The target is a peptidase MA superfamily protein from Pseudonocardiaceae.

Target sequence: MTLVLAFPSIAATTCPRCYGLVPVEDGLYAEPDVSDVDRQRLVSLYREANQRVTDFYGERRGRPIVLACSTPECYSRVGGGGERGVAVLGRAVMLSPRGLDPVIAAHELSHTELHARLGSGQVPQWFDEGLAVLVADDPRFLLPRTSPDRCRTDTQEPLPQTLDEWLRAASADEQMYGKAACRVHRWAAAHGGPRAVVDLLDRLSRGERFTG

Starting nanobody, numbered sequentially along the chain: QVQLVESGGGSVQAGGSLRLSCAASGSTLFINVMGWFRQAPGKEREGVAALHTDTGKTYYADSVKGRFTVSLDNAKNTVYLQMNSLKPEDTALYYCAADNKYGYDRLSESDYFYWGQGTQVTVSA

Backbone model:
């Protein structure tokens, strides 16, 4: 059972203005009192994050909104916790002050795009998270795109299947994101890159079972 | 708005040591990386050292590896550059820089939004 803190997040992502957030750009909401300089940086990170998702997936199927909090009080008010960012109901993103970064934002936006493409289809949690790292081009867990093998960490052990298993494993092993990203990267590289991933998601959305 | 103030520059003989400081003030919520750059007369500004403020991961230019150490005092929002075994070719104006973006190579000046005014380091033979 998920913590009750999710109720404020559902309300805030449904009505950002009810929680004191104002539109800054189409799909982006922030506190009204951020400076002009900080506002420009929020718009820049939002556009960069969306560009990373579009570069991987191509034409977007999701239309997520993003709530960007520049203060811990804002993030707590919308139902956020200790994480840097979170995707809510697969169609909205909340970013904490520590998550105001194009890599973190792209990671969460990947979840929303994946969900939009899957419809009623399903993937293991490790695939969802590993794909998000790959889409974000996260330098903490991947080597540069110029590397033929982008894995920093590899494992032959089974990876977490459910959200609960993922949360426990990732909190206990700081390399978990890298392990998941490596497995997704190698699958994609062997099957034709991002296009192969998009084709897989389309097949899963039509009822094919995940086997990767 | 973030302000960066460098200090600790000066003159030293070759083989000597200096420690530069860079204090960040204002909003630091967008600061995930801090770095040091230098510009010698007639040359382009080049990256020297950098670190991620949350993980402590560091990066160094090849020309300073083993001689320079970058470190962070989280309590004071201050990054340091310890410069040992200084050479005349280390003579330059040293700049502190900061940004929010994670990246593979944090030694490019285009990676940074906030910049200090610089502090002079002069190494005599």
């Amino acid at each position: 059972m998920t913590l009750v803190l999710a109720f404020p997040s559902i309300a805030a992502t449904t009505c950002p203005r009810c929680y004191g957030l104002v539109p800054v750009e189409d799909g982006l909401y922030a506190e009204p009192d951020v400076s002009d300089v900080d506002r420009q940086r929020l718009v820049s990170l939002y556009r960069e994050a969306n560009q990373r998702v579009t570069d991987f997936y191509g034409e977007r199927r999701g239309r997520p909104i993003v709530l960007a909090c520049s203060t811990p009080e804002c993030y707590s008010r919308v139902g956020g916790g200790g994480e840097r960012g979170v995707a809510v109901l697969g169609r909205a993103v909340m970013l904490s002050p520590r998550g105001l970064d194009p890599v973190i934002a792209a990671h969460e936006l990947s979840h929303t795009e994946l969900h939009a493409r899957l419809g009623s289809g399903q993937v293991p949690q490790w695939f969802d998270e590993g794909l998000a790292v790959l889409v974000a081009d996260d330098p903490r867990f991947l080597l540069p795109r110029t590397s033929p093998d982008r894995c920093r960490t590899d494992t032959q052990e089974p990876l977490p299947q459910t959200l609960d298993e993922w949360l426990r494993a990732a909190s206990a092993d700081e390399q978990m994101y890298g392990k998941a990203a490596c497995r997704v990267h190698r699958w994609a590289a062997a099957h034709g890159g991002p296009r192969a991933v998009v084709d897989l998601l389309d097949r899963l959305s039509r009822g094919e079972r995940f086997t990767g | 708005q973030v302000q960066l103030v460098e200090s600790g520059g000066g003159s030293v003989q070759a083989g000597g040591s200096l420690r530069l400081s860079c204090a960040a003030s204002g909003s630091t919520l967008f600061i995930n990386v801090m770095g040091w750059f230098r510009q010698a007369p007639g040359k382009e500004r080049e990256g020297v050292a950098a670190l991620h403020t949350d993980t402590g991961k560091t990066y160094y230019a090849d020309s300073v590896k083993g001689r320079f150490t970058v470190s962070l005092d989280n309590a004071k929002n201050t990054v340091y550059l310890q410069m040992n075994s200084l050479k005349p070719e280390d003579t330059a104006l040293y700049y502190c820089a900061a940004d929010n973006k994670y990246g593979y190579d944090r030694l490019s000046e285009s990676d940074y939004f906030y910049w200090g005014q610089g502090t002079q380091v002069t190494v005599s033979a």

Every structure and binding outcome here comes from a prediction model, and none has been measured.

Q: With the starting nanobody as the template, what does Y104→N in CDR3 do?

A: Computed binding goes down. In the template, Y104 hydrogen bonds to the target's D137 and R150 and lies against P139, L143 and P144. Asparagine can form hydrogen bonds too, but it probably lacks the reach and broad surface to replace the ring. The variant has no reliable pose, so its own contacts are unknown.

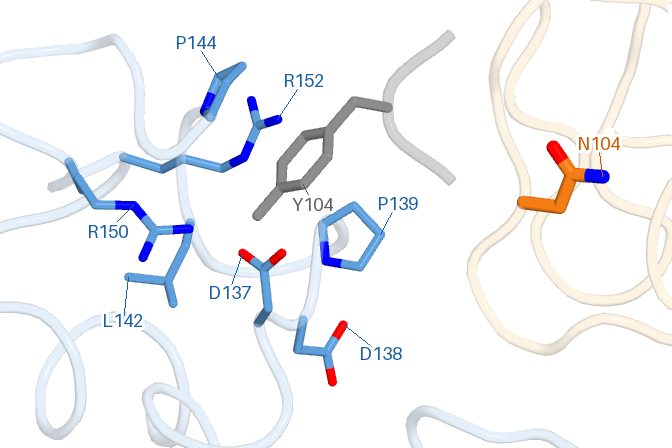
Y104→N overlaid on the template's pose near target D137, P139, P144 and R150, with the old side chain gray, the new one orange and target residues blue. The close-ups each come from a single predicted structure, whose polar contacts are dashed; the discussion ignores those that don't recur across predictions.

Q: What happens when N32→K in CDR1 is combined with G103→L and S108→L in CDR3?

A: The variant comes out ahead in the prediction and becomes the template, carrying all three substitutions forward. N32 only grazed the target's R98 and D101, whereas K32 hydrogen bonds to the R98 backbone and rests against D101. A long, positive side chain plausibly suits that acidic neighbor. L103 just brushes target P139, as glycine did, and position 108 makes no lasting contact before or after.

Elsewhere, the binder's F30 gains contact with R41 and L45 on a target helix, and its L29 trades target P97 for L100. The binder's D99 and N100 lose their polar bonds to R41. No single substitution can be credited for the net gain.

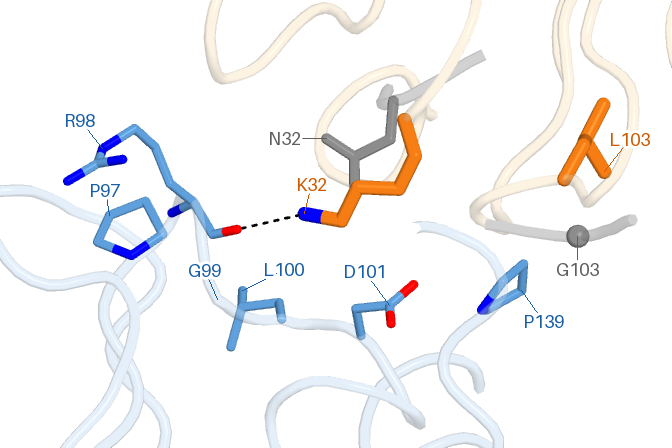
N32→K and G103→L beside target R98, D101 and P139.

Q: How does Y104→K fare?

A: It is predicted to weaken binding sharply. In this template, Y104 hydrogen bonds to target D137, covers P139, L142, L143 and P144, and bonds to R152 through its own backbone. No dependable pose emerges for lysine, but a flexible, charged chain seems a poor substitute for a flat ring on these prolines and leucines.

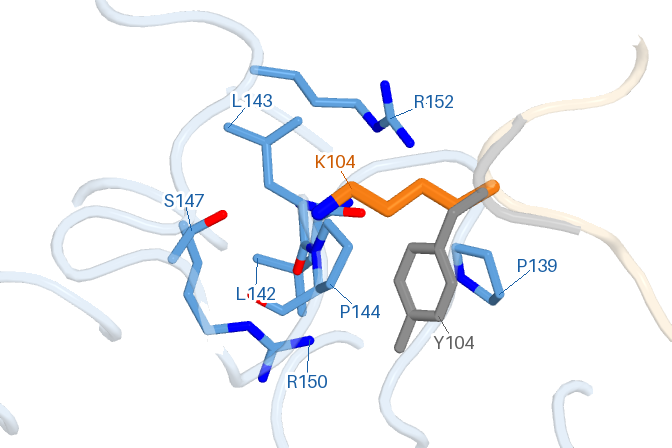
Y104→K on the template's pose, near target P139, L142, L143, P144 and R152.

Q: What about L29→W, D54→G and Y102→F, one in each CDR?

A: Computed binding drops steeply. L29 sat against target S70 and L100, D54 formed a salt bridge with R84, and Y102 nestled among the target's D101, V103, I104, P139 and R140. The variant adds bulk at the first site, removes the charge at the second and drops a hydroxyl at the third. Without a trustworthy pose or separate tests, the cause stays open.

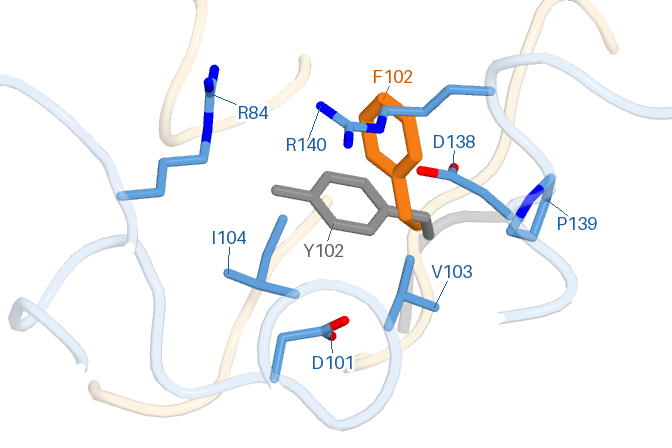
Y102→F on the template's pose, among target D101, V103, I104, P139 and R140.

Q: Suppose S27→Q in CDR1 accompanies N100→Y and K101→Y in CDR3?

A: This variant scores far below the template for predicted binding. S27 hydrogen bonded to target D38, while the binder's N100 and K101 only skimmed target D101, with N100 also near R41. The longer glutamine may misplace that bond, or the two rings may crowd the loop. The pose is too uncertain to tell.

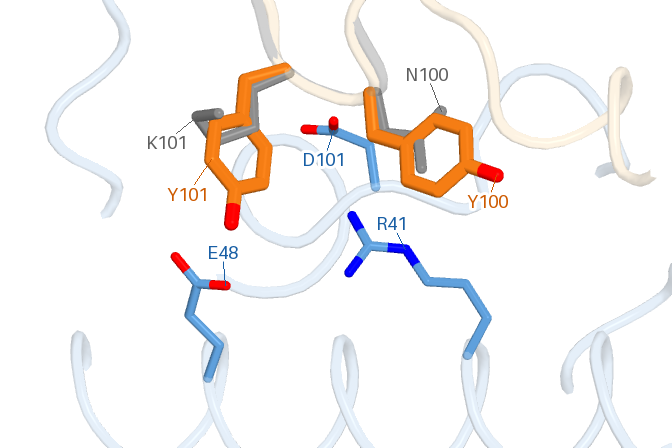
N100→Y and K101→Y on the template's pose, near target R41, E48 and D101.

Q: What comes of T55→Y in CDR2 together with N100→E and Y104→V?

A: The combination is expected to reduce affinity, and it yields no clear pose. The binder's T55 had only marginal contact with target R84, as N100 did with R41 and D101. Valine is hydrophobic but can neither span Y104's patch nor hydrogen bond to target D137. That makes it a likely contributor, though the other substitutions may matter too.

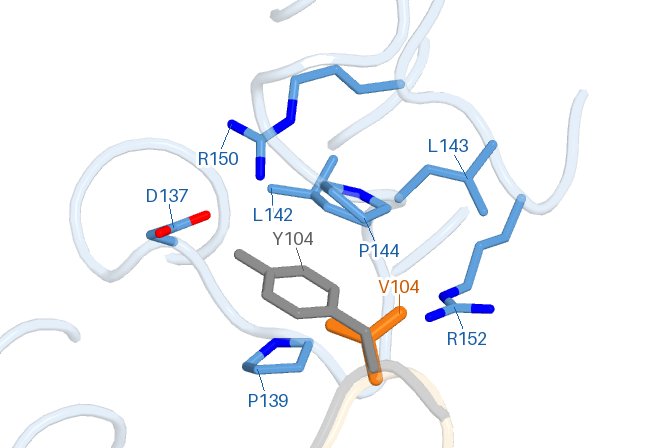
Y104→V on the template's pose, near target D137, P139, L142, L143 and P144.

Q: What is the effect of Y102→D alone?

A: Computed binding falls a long way, and the pose becomes unreliable. Y102's site includes the nonpolar V103 and I104 of a target helix, along with P139. A short aspartate would probably leave these uncovered while bringing negative charge close to target D101.

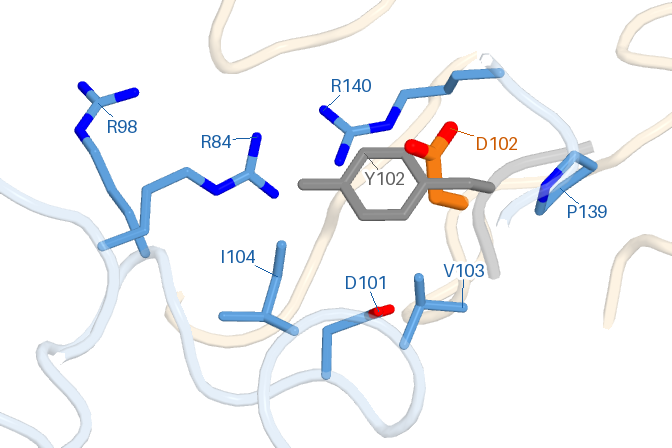
Y102→D among target D101, V103, I104, P139 and R140.

Q: How do L29→F, Y102→H and Y104→T perform together?

A: They come out far behind in the prediction, with no settled pose. Both CDR3 tyrosines lay against target P139, and both give way to smaller polar residues, which plausibly thins the packing there. Phenylalanine also alters the shape offered to target S70 and L100. Their separate effects cannot be untangled.

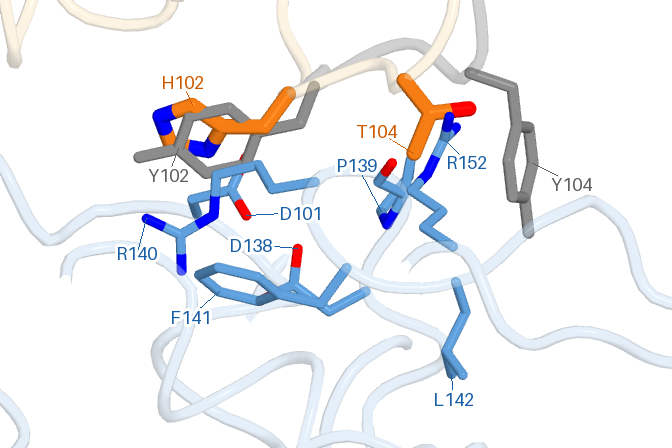
Y102→H and Y104→T on the template's pose, near target D101, P139, R140 and L142.

Q: What does Y104→N do in the current template?

A: It is predicted to weaken binding greatly, again without a credible pose. The substitutions adopted since the start do not make up for losing the tyrosine. Its ring on the target's P139 to P144 stretch and its hydroxyl at D137 appear to matter in this background too.

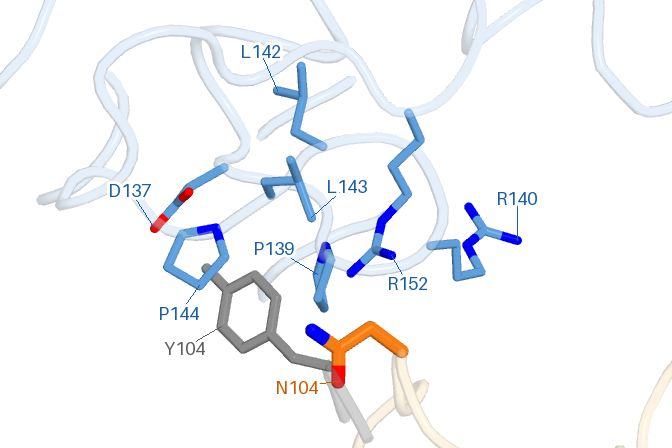
Y104→N beside target D137, P139, L142, L143 and P144.

Q: What follows from reversing a charge in CDR2 with K57→E?

A: Computed binding is about unchanged, and the template keeps its lysine. K57 formed a salt bridge with target E174, while glutamate makes no persistent contact. The bridge apparently contributes little, as is common for ion pairs exposed to water.

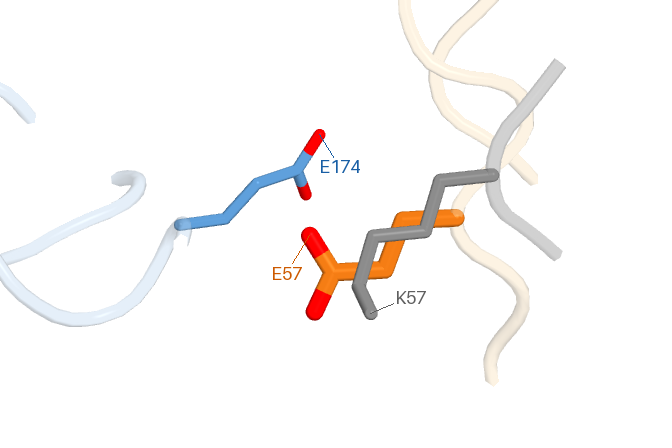
K57→E near target E174.

Q: How does Y102→E compare with the template?

A: It is expected to reduce affinity severely. Glutamate reaches farther than aspartate and could in principle pair with target R140, but the model finds no convincing pose. Both acids probably share a problem: they put charge where the tyrosine offered a broad face to target V103, I104 and P139.

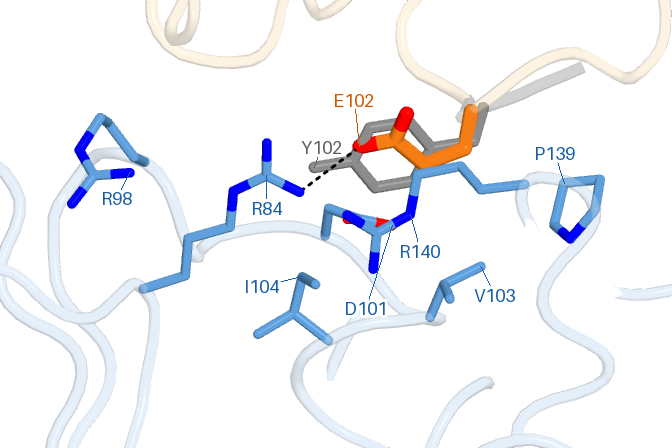
Y102→E among target D101, V103, I104, P139 and R140.

Q: What does D99→A in CDR3 do?

A: Computed binding goes up, and A99 joins the template. The binder's D99 had already lost its starting salt bridge to target R41, and neither it nor alanine touches the target consistently. Contacts therefore do not explain the gain. Removing an unpartnered charge may help the loop settle.

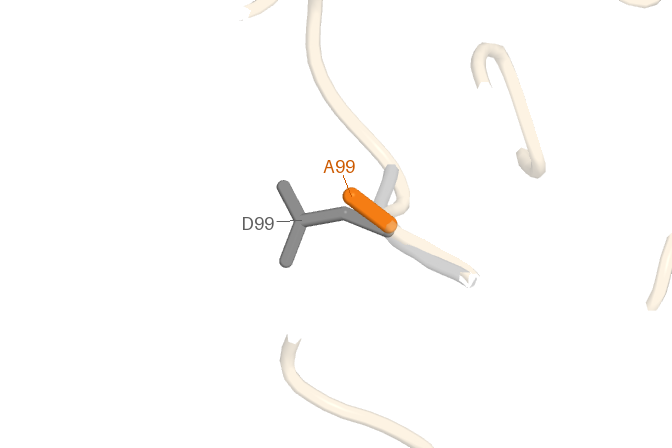
D99→A, with no target residue close enough to be drawn.

Q: What if L29→Y, Y102→E and Y104→M are made at once?

A: Predicted binding lands far below the template's, and the pose is unresolved. Y102→E was very costly alone and may be enough to explain this. Methionine could offer nonpolar surface to target L142 and L143 but cannot replace the hydroxyl at D137. Tyrosine's effect at L29's site, beside target S70 and L100, is masked.

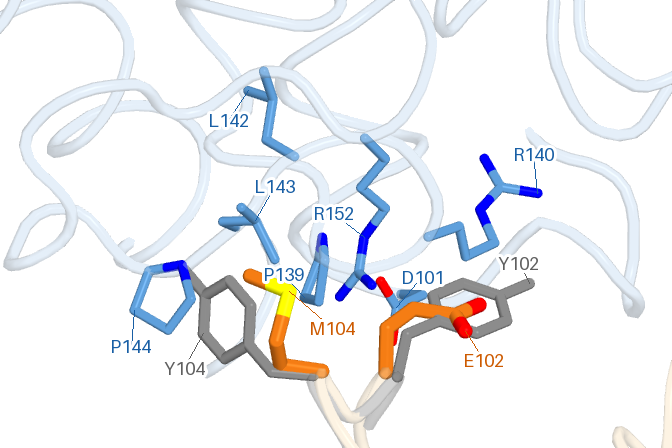
Y102→E and Y104→M on the template's pose, near target D101, P139, R140, L142 and L143.

Q: And L29→F with D54→N and Y102→R?

A: The set is predicted to weaken binding substantially. D54 paired with target R84 and leaned on R98, and neutral asparagine cannot keep a salt bridge. Arginine at 102 might suit target D101 but would also approach the positive R140, while phenylalanine enlarges position 29. These remain possibilities, since no pose is well supported.

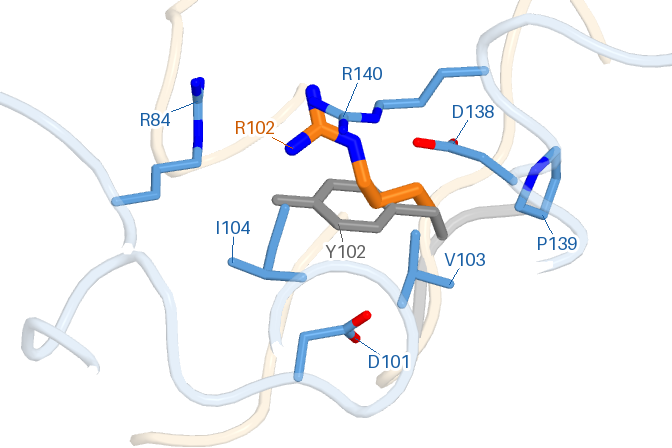
Y102→R on the template's pose, among target D101, V103, I104, P139 and R140.

Q: How do K32→S, D54→W and L103→M work out?

A: Computed binding goes down by a wide margin, although both CDR3 tyrosines remain. Serine is probably too short for K32's contacts with the target's R98 backbone and D101, and tryptophan replaces R84's acidic partner with a bulky ring. L103 only brushed target P139. The variant cannot be placed reliably, but the first two substitutions look the likelier causes.

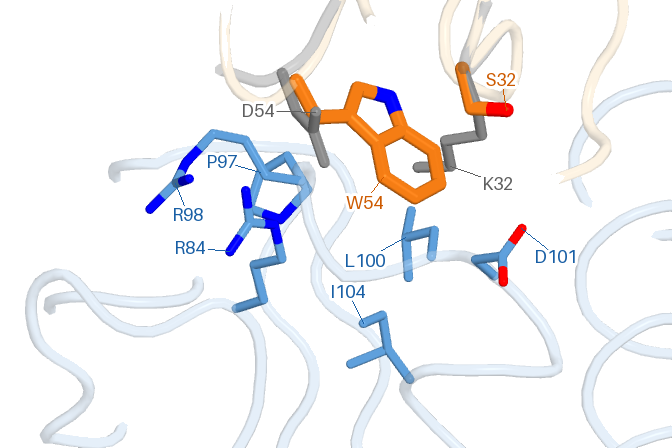
K32→S and D54→W on the template's pose, near target R84, R98 and D101.

Q: What does L29→I in CDR1 do on its own?

A: It comes out roughly level in the prediction, so leucine stays. Where leucine pressed against target S70 and L100, isoleucine makes glancing contact with those and with D38 and P97. The binder's D54 also loses contact with target R98. A similarly sized aliphatic side chain seems acceptable even with a looser fit.

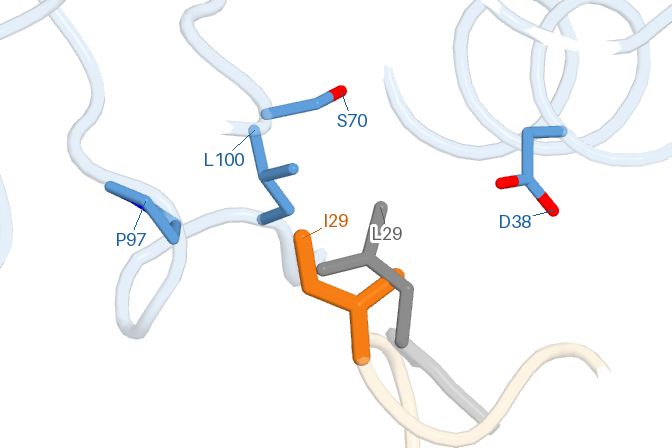
L29→I among target D38, S70, P97 and L100.

Q: And L29→Y on its own?

A: This substitution is expected to reduce affinity. Tyrosine rests on target P97 instead of S70 and L100, and the binder's neighboring F30 loses contact with D38, L42 and L45. D54 gains packing against target R84, evidently too little to compensate. The larger ring seems to shift CDR1 and draw F30 away from the helix.

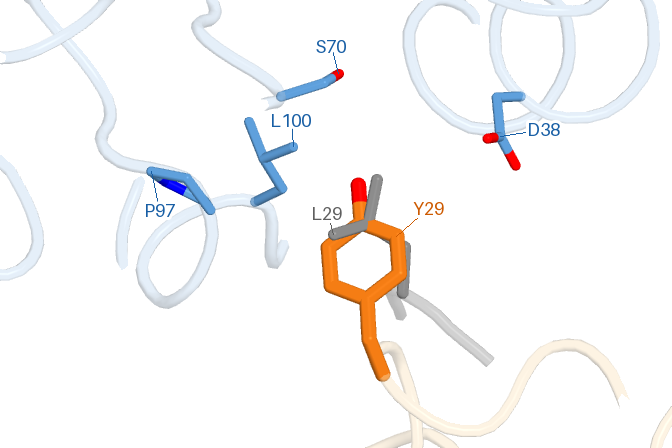
L29→Y among target D38, S70, P97 and L100.

Q: What happens with K101→G in CDR3?

A: It is predicted to strengthen binding, and the variant becomes the template. Lysine and glycine alike make only faint contact with target D101, so contacts offer no explanation. Glycine's flexibility might let the adjacent Y102 sit more comfortably.

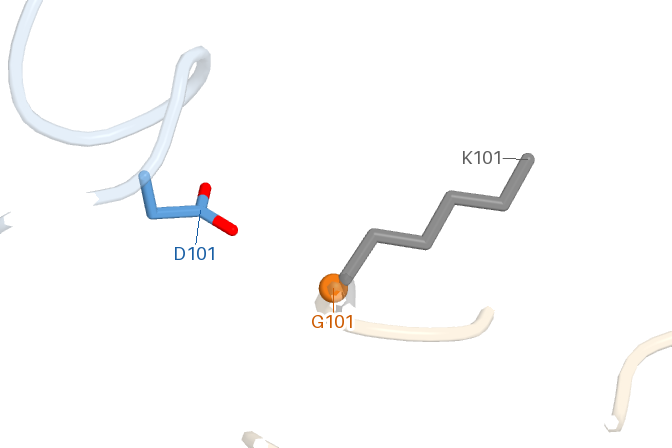
The binder's K101→G beside target D101.

The best design carries N32→K, D99→A, K101→G, G103→L and S108→L. It comes out far ahead of the start in predicted binding, with moderate confidence in its interface.

Final sequence: QVQLVESGGGSVQAGGSLRLSCAASGSTLFIKVMGWFRQAPGKEREGVAALHTDTGKTYYADSVKGRFTVSLDNAKNTVYLQMNSLKPEDTALYYCAAANGYLYDRLLESDYFYWGQGTQVTVSA

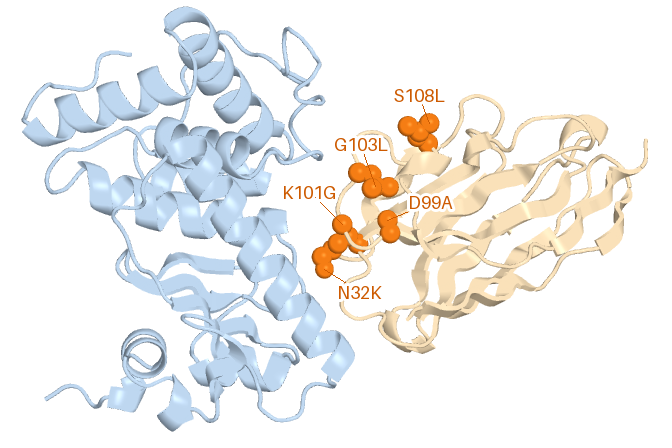
The final complex, with the target pale blue, the binder pale orange and side chains that differ from the start as orange spheres.

Against this target, the predictions favor tyrosines at binder positions 102 and 104. Y102 covers the target's D101, V103, I104, P139 and R140, while Y104 lies on P139 and L142 to P144 and hydrogen bonds to D137. Acids at 102, or asparagine or lysine at 104, each lower computed binding alone, and no combination replacing either tyrosine keeps up.

In CDR1, the models favor leucine or isoleucine over tyrosine at 29, with F30 seated on the target helix spanning D38 to L45, although F30 itself was never varied. The best design also has S27 bonded to target D38, K32 against target D101 and the acidic D54 paired with target R84, none of them tested alone. K57's salt bridge appears dispensable. At binder positions 99 and 101, the predictions prefer small, neutral residues to charged side chains that have no firm partner.